The target was a DUF2795 domain-containing protein from Pseudonocardia: MGQDDRPADPDRVPVTRVEVLDFVGDLFGRGPVPRAALLAAARAEDARARLHEVLDAALPDRPLTGLDDLWRHVDVPEDLGAVRGSPSPR

The starting antibody Fv (chains prefixed H: and L:, each numbered sequentially): VH: QVQLVQSGAEVKKPGSSVKVSCKASGYAFSVRVISWVRQAPGQGLEYLGYIYPYNDKTNYNDKFKGRVTITADKSTSTAYMELSSLRSEDTAVYYCARQDGLYSKEGPLVWGQGTMVTVSS VL: DVVMTQSPLSLPVTLGQPASISCRSSQSVVDPLGDTELYWFQQRPGQSPRRLIYKVSNRYSGVPDRFSGSGSGTDFTLKISRVEAEDVGVYYCMQLLQLILTFGQGTKLEIK

Backbone model:
Amino acid sequence: MGQDDRPADPDRVPVTRVEVLDFVGDLFGRGPVPRAALLAAARAEDARARLHEVLDAALPDRPLTGLDDLWRHVDVPEDLGAVRGSPSPR
Amino acid sequence: QVQLVQSGAEVKKPGSSVKVSCKASGYAFSVRVISWVRQAPGQGLEYLGYIYPYNDKTNYNDKFKGRVTITADKSTSTAYMELSSLRSEDTAVYYCARQDGLYSKEGPLVWGQGTMVTVSS
Amino acid sequence: DVVMTQSPLSLPVTLGQPASISCRSSQSVVDPLGDTELYWFQQRPGQSPRRLIYKVSNRYSGVPDRFSGSGSGTDFTLKISRVEAEDVGVYYCMQLLQLILTFGQGTKLEIK
């Protein structure tokens, strides 16, 4: 779900797939990823609390087998566009 | 530890093409952008383009549009940059660089070692 | 298009003295989350660029504390409080909005 282009309160910026990948994506390089590892990565010092909340609410109580499996549970928009050079079409 | 290892130096004739490889290790290849940058002798850094291997989206500097093709092979964790119709002014060191997190507050570029491409008649 | 302009382009410095490098962007480099996407790199002779400062003022791990970054809006500064022989090289500022890398021209730091 996109947001208005006006500068907004960071708490109103939706979590996106690109944001999730920034913090947890590296975990998926080595096979199934435990729920606890995903939640721990979402507690990085530079991660906003909203990221952890989204994952905590959505993740199943089992290891996730890959990115396709992650997206079946974590229903967030692909990207917000201009947020720090998201990869948008040119 | 994140590493980007590039293919070796090349000597090319004008009008030919070069394809530089960039093999990534130490991270999940598909979820980080790979950018390509060059540096002619004695000159500054010049952006060529990027690829986001997650969805294969690319961007190219308009100066090079039509001559540059950037691709990624997720099965080998390798990005490629191909520059066609080479000219002597394309003589440069070509770098791949992995962008770090798009949302992370610590987002360093990790640079490959560079690939010297010499175009001489 | 964002243009990054550095000054000076050549900076001869006496060992132990401070150095200051200016970088100006033609437009704001602040992303929608409020982060300023301004970076500094050091390139020693014969080497790949080395990361130095991220997001205006933050040193990467292993970067000596004699390096500091500052600035706001469109005007940014890299300072070296006490230049050492190992600091010889070219310094670049860079912006990273929309994943497009835009570099300043570089500032060549030399020892007098």

Every structure and effect here was predicted, with no input from binding measurements.

## Step 1: H:32, H:105, L:55

The edits were threonine in place of H:Arg32, asparagine in place of H:Lys105 and tyrosine in place of L:Lys55. On the target (unprefixed residues throughout), the arginine engaged Leu21, Asp22 and Asp26, and H:Lys105 touched Asp46; L:Lys55 had no consistent partner. The set was expected to reduce affinity sharply. No reliable pose emerged, perhaps because the arginine's bonds were lost.

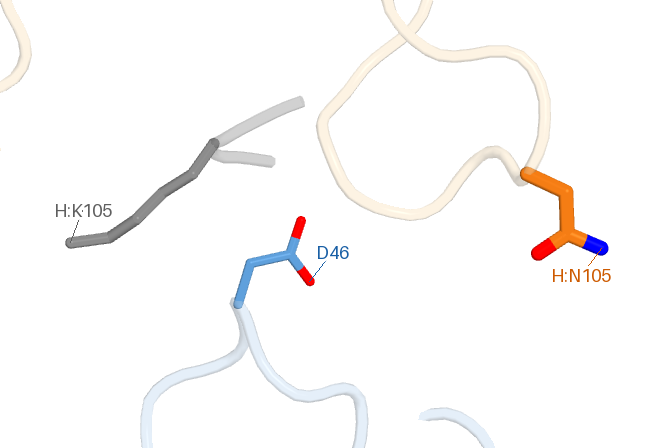
H:Lys105 (gray) to asparagine (orange), overlaid on the earlier pose beside target Asp46 (blue). These views use one predicted model apiece and draw its polar contacts as dashes; the text counts only contacts that most of the models share.

## Step 2: H:28, H:100, H:108

Phenylalanine went in place of H:Ala28, which touched Asp26, with leucine in place of H:Asp100 and phenylalanine in place of H:Pro108, both previously unengaged. Expected to enhance affinity, this became the running best. H:Phe28 additionally reached target Phe28, Gly29 and Leu67, H:Leu100 grazed Asp22, and H:Lys57 gained a salt bridge to Asp79. Covering a hydrophobic patch and removing an acid near Asp22 may both have helped.

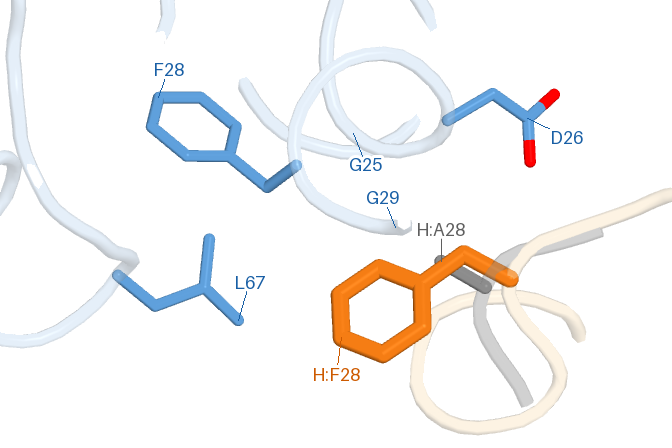
H:Ala28 to phenylalanine, with target Asp26, Phe28, Gly29 and Leu67.

## Step 3: H:52

Leucine was tried in place of H:Tyr52, which rested against Val18. Predicted affinity was about unchanged, so tyrosine stayed. Leucine only brushed Val18 and the pose shifted, suggesting this packing was dispensable.

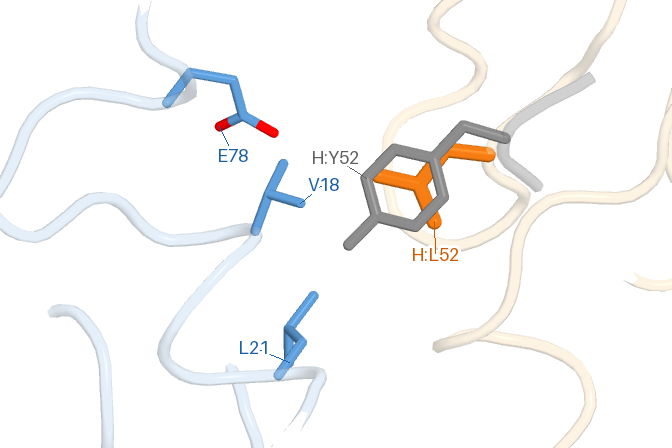
H:Tyr52 to leucine, with target Val18, Leu21 and Glu78.

## Step 4: H:31, H:54, H:103

This step put tyrosine in place of H:Val31 (touching Leu21, Gly25), glutamate in place of H:Tyr54 (Leu21, Leu67, Trp71) and phenylalanine in place of H:Tyr103 (Glu19, Asp22, Phe23, Val83). A large reduction in affinity was expected. The pose was uncertain; crowding or a charge against hydrophobic residues might have been responsible.

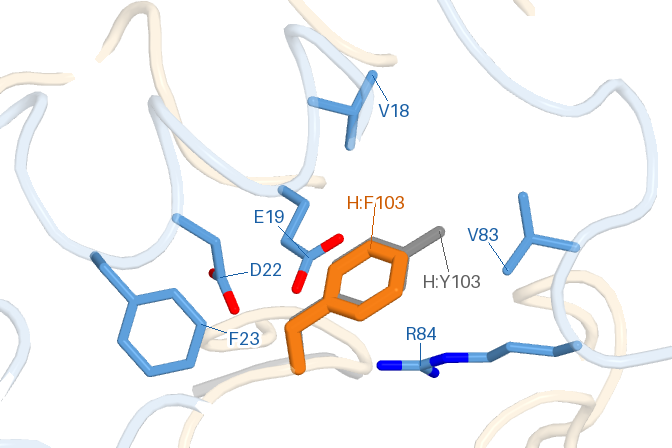
H:Tyr103 to phenylalanine, with target Glu19, Asp22 and Phe23.

## Step 5: H:55, H:104, L:33

Next came arginine in place of H:Asn55 (grazing Glu78), phenylalanine in place of H:Ser104 (grazing Asp22, Phe23) and aspartate in place of L:Leu33 (against Pro10, Val13, Arg48). These were expected to reduce affinity greatly. Without a dependable pose, the cause stayed unclear.

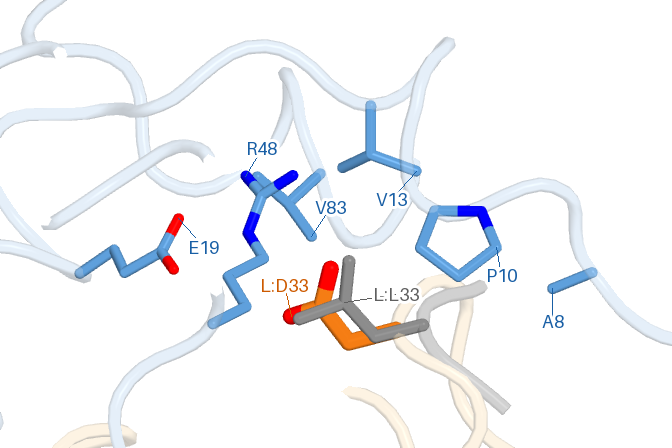
L:Leu33 to aspartate, overlaid on the earlier pose near target Pro10, Val13 and Arg48.

## Step 6: H:101, H:103, L:33

Histidine in place of H:Gly101, which skimmed Asp22 and Arg84, accompanied two edits at packing positions: valine in place of H:Tyr103 and glutamine in place of L:Leu33. Reduced affinity was expected. Histidine met Val18 and Asp22, but valine lost Glu19 and Val83 and glutamine kept only Val13, plausibly a net packing loss.

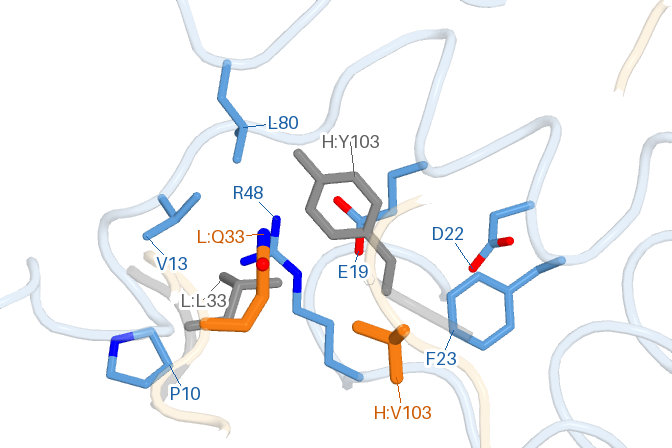
H:Tyr103 to valine and L:Leu33 to glutamine, with target Val13, Asp22 and Phe23.

## Step 7: H:102, L:32

Glycine went in place of H:Leu102 (grazing Asp22, Arg84) and leucine in place of L:Pro32 (grazing Ala8, Val13 and others). The pair was expected to enhance affinity and joined the running best. The glycine backbone hydrogen-bonded to Asp22 and Arg84, perhaps because the trimmed loop could settle closer, while L:Leu32 lay against Ala8 and Ser86.

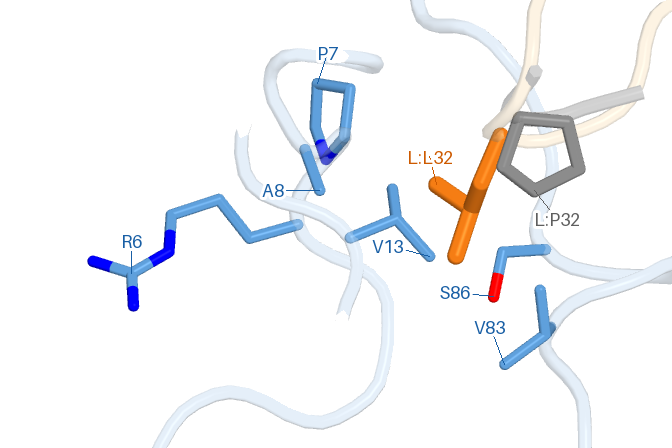
L:Pro32 to leucine, with target Ala8 and Ser86.

## Step 8: L:55

Aspartate went in place of L:Lys55, which sat near the similarly charged Arg84. The reversal was expected to reduce affinity severely. Aspartate found no stable partner, the pose moved, and H:Tyr103 lost its Val18 packing and Asp22 bond. Those losses apparently outweighed any relief of repulsion.

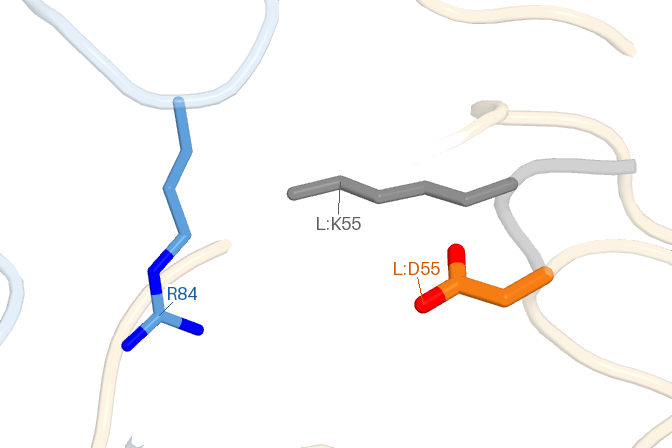
L:Lys55 to aspartate, with target Arg84.

## Step 9: H:32

Tyrosine was tried in place of H:Arg32, which salt-bridged Asp26 and hydrogen-bonded to the Leu21 and Asp22 backbones. Expected affinity fell steeply. Tyrosine bonded to Asp22, but the binder shifted and H:Gly101 and H:Tyr103 lost their bonds to that residue. A neutral ring probably could not replace arginine's charge and multiple hydrogen-bond donors.

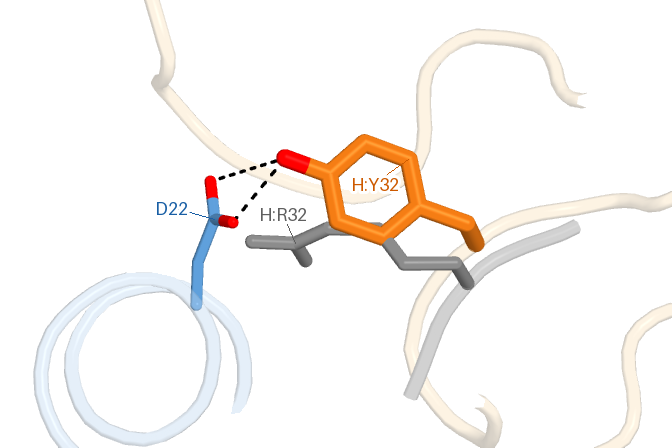
H:Arg32 to tyrosine beside target Asp22, with the old binder overlaid on the new pose.

## Step 10: H:104, L:30, L:33

The edits were asparagine in place of H:Ser104 (contacting Asp22, Phe23), glutamine in place of L:Val30 (grazing Ser86) and tryptophan in place of L:Leu33 (against Pro10, Val13, Arg48). Together they were expected to reduce affinity markedly. No trustworthy pose resulted; all three side chains grew, so crowding was possible.

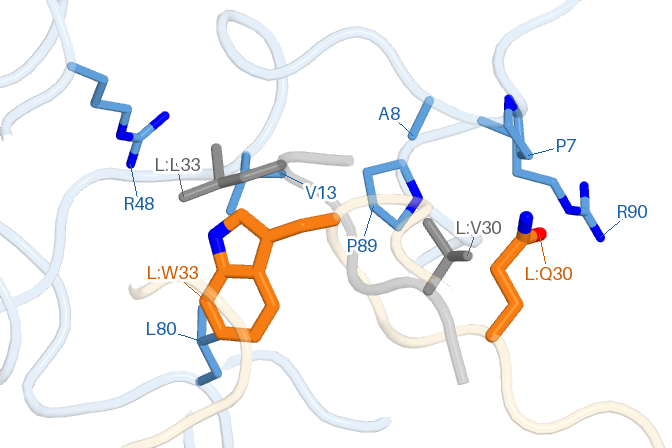
L:Leu33 to tryptophan and L:Val30 to glutamine, with target Val13 and Arg48.

## Step 11: H:54, H:55, L:33

Asparagine went in place of H:Tyr54 (touching Arg17, Leu21, Leu67, Trp71), isoleucine in place of H:Asn55 (hydrogen-bonded to Glu78) and valine in place of L:Leu33 (contacts as before). The prediction was reduced affinity. In a shifted pose, asparagine retained only Leu21, isoleucine touched Glu78 without bonding, and valine missed Pro10. Any of these losses could have contributed.

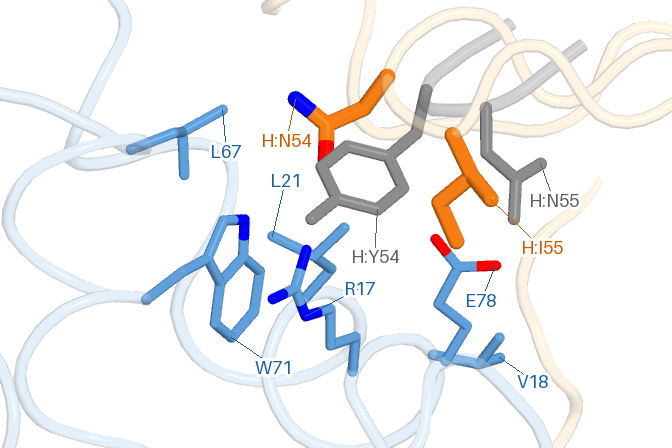
H:Tyr54 to asparagine and H:Asn55 to isoleucine, with target Leu21, Trp71 and Glu78.

## Step 12: H:27, H:54, H:103

Three aromatics changed: tryptophan in place of H:Tyr27 (grazing Asp26), phenylalanine in place of H:Tyr54 (hydrogen-bonded to Arg17, Trp71) and tryptophan in place of H:Tyr103 (against Val18, Asp22 and neighbors). They were expected to reduce affinity strongly. The pose moved, H:Phe54 lost both bonds, and H:Trp103 left Val18 while reaching Val13 and Arg48. Aromatic character alone seemed insufficient.

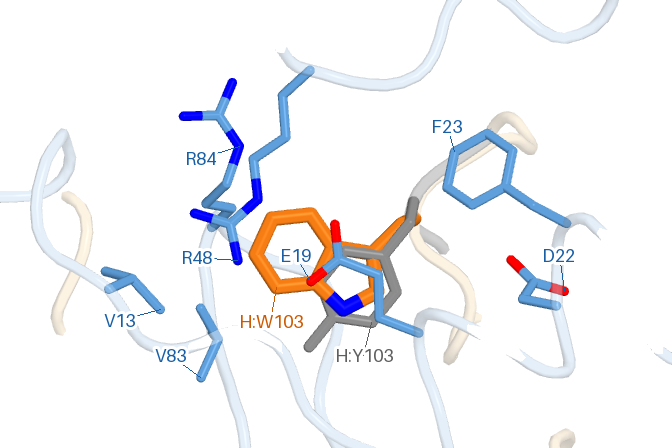
H:Tyr103 to tryptophan, with target Val13, Asp22 and Arg48.

## Step 13: H:104

Glycine went in place of H:Ser104, which touched Phe23 and bonded to Asp22 through its backbone. This edit was expected to enhance affinity and was carried forward. The backbone bond survived and H:Leu100 now packed against Asp22, suggesting that glycine let the loop fit more snugly.

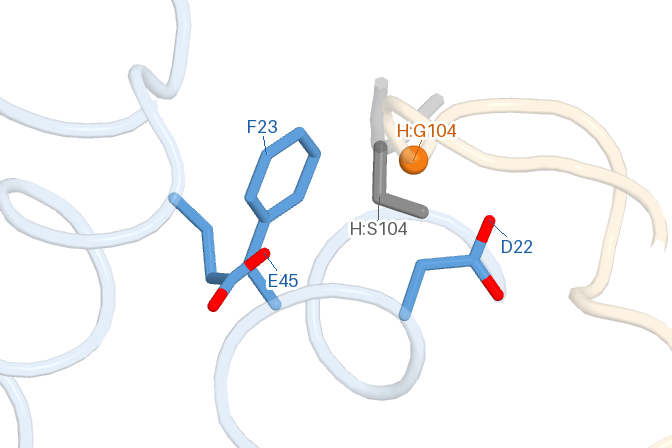
H:Ser104 to glycine, with target Asp22, Phe23 and Glu45.

## Step 14: H:54, H:101, H:103

This step put phenylalanine in place of H:Tyr54 (bonded to Trp71), alanine in place of H:Gly101 (bonded to Asp22) and histidine in place of H:Tyr103 (touching Thr16, Val18, Glu19, Asp22). Affinity was expected to drop. Both edited CDR-H3 residues kept their Asp22 backbone bonds despite a shift, so losing the Trp71 and Thr16 bonds and H:Tyr103's packing seemed likelier causes.

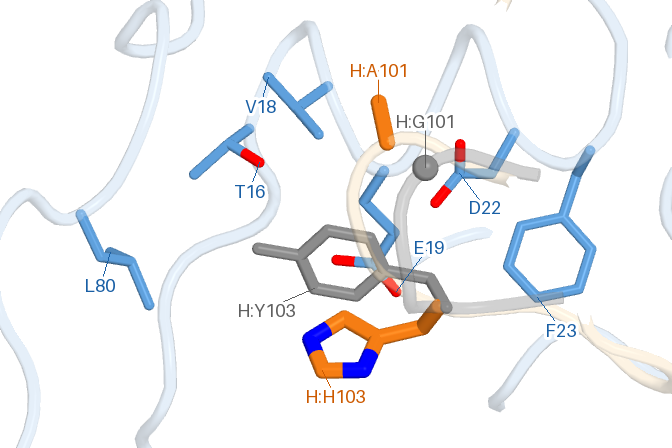
H:Tyr103 to histidine and H:Gly101 to alanine, with target Thr16, Val18 and Asp22.

## Step 15: H:101

Proline went in place of H:Gly101, whose backbone bonded to Asp22. It was expected to reduce affinity drastically. Proline touched Val18, but the bond vanished and the pose shifted, probably because proline is rigid and has no backbone NH to donate.

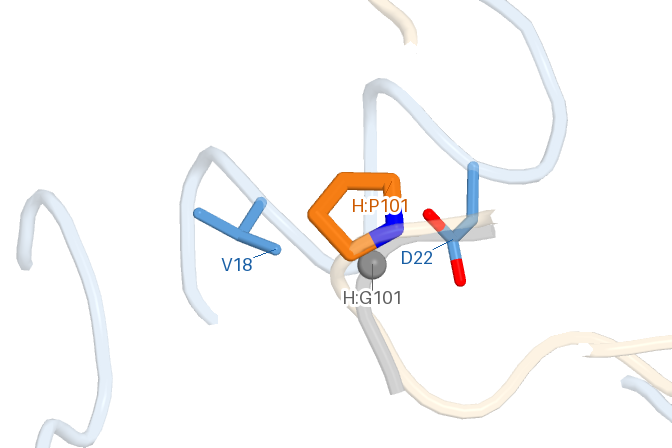
H:Gly101 to proline, with target Val18 and Asp22.

## Step 16: L:33, L:98

Asparagine in place of L:Leu33 (against Pro10, Val13, Arg48) came with methionine in place of L:Gln98 (grazing Pro87). Much lower affinity was expected. The binder shifted, asparagine merely skimmed Pro10 and Arg48, and methionine made no lasting contact. A polar amide probably suited leucine's patch poorly.

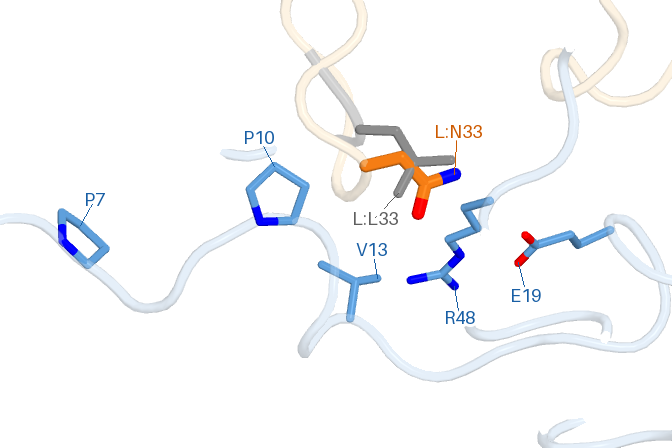
L:Leu33 to asparagine, with target Pro10, Val13 and Arg48.

## Step 17: H:27, H:52, H:101

Phenylalanine went in place of H:Tyr27 (grazing Asp26), asparagine in place of H:Tyr52 (against Val18) and aspartate in place of H:Gly101 (bonded to Asp22). The trio was expected to reduce affinity heavily. The complex could not be modelled confidently, possibly reflecting repulsion between the new acid and Asp22.

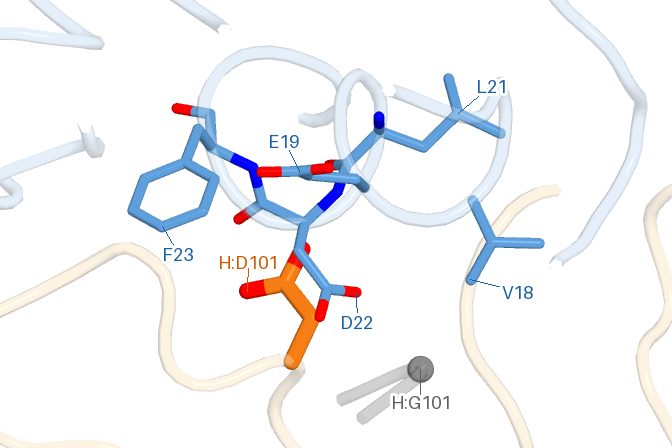
H:Gly101 to aspartate, overlaid on the earlier pose near target Glu19 and Asp22.

## Step 18: H:100, H:102, L:33

Histidine in place of H:Leu100 and arginine in place of H:Gly102, both Asp22 contacts, accompanied isoleucine in place of L:Leu33 (against Pro10, Val13, Arg48). This was expected to reduce affinity. Arginine kept the backbone bond and reached Val18, but the pose shifted, isoleucine missed Pro10, and H:Tyr103 lost its Thr16 bond and some packing, apparently a poor trade.

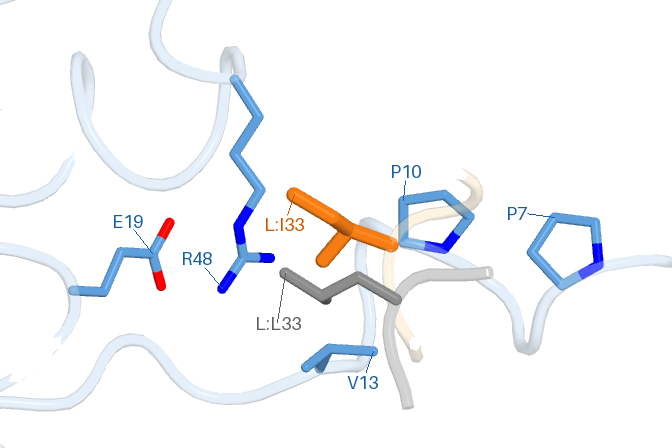
L:Leu33 to isoleucine, with target Pro10, Val13 and Arg48.

## What the predictions favored

The overall best combined steps 2, 7 and 13 and was expected to enhance affinity greatly over the start: VH: QVQLVQSGAEVKKPGSSVKVSCKASGYFFSVRVISWVRQAPGQGLEYLGYIYPYNDKTNYNDKFKGRVTITADKSTSTAYMELSSLRSEDTAVYYCARQLGGYGKEGFLVWGQGTMVTVSS VL: DVVMTQSPLSLPVTLGQPASISCRSSQSVVDLLGDTELYWFQQRPGQSPRRLIYKVSNRYSGVPDRFSGSGSGTDFTLKISRVEAEDVGVYYCMQLLQLILTFGQGTKLEIK

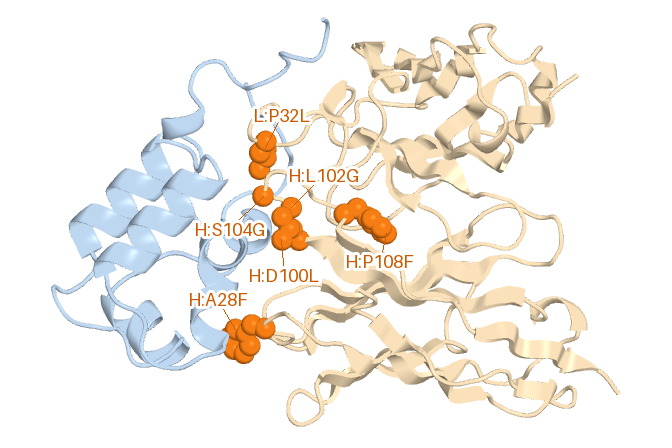
The final complex, with the target pale blue, the binder pale orange and changed side chains as orange spheres.

The predictions favored a compact CDR-H3 whose backbone, from H:101 to H:104, hydrogen-bonded to Asp22, with glycines at H:101, H:102 and H:104 and tyrosine at H:103 reaching Thr16, Val18 and Glu19. They also favored arginine at H:32 for Asp26, while H:Lys57 and H:Lys105 paired with Asp79 and Asp46. Hydrophobic packing came from phenylalanine at H:28, valine at H:31, leucine at L:33 and tyrosine at H:54, which also bonded to Trp71.

The clearest things to avoid, each tested alone, were proline at H:101, tyrosine at H:32 and aspartate at L:55. Every replacement of H:Tyr54, H:Tyr103 or L:Leu33 also came with lower predicted affinity, though always alongside other edits, so keeping them looked prudent rather than individually established.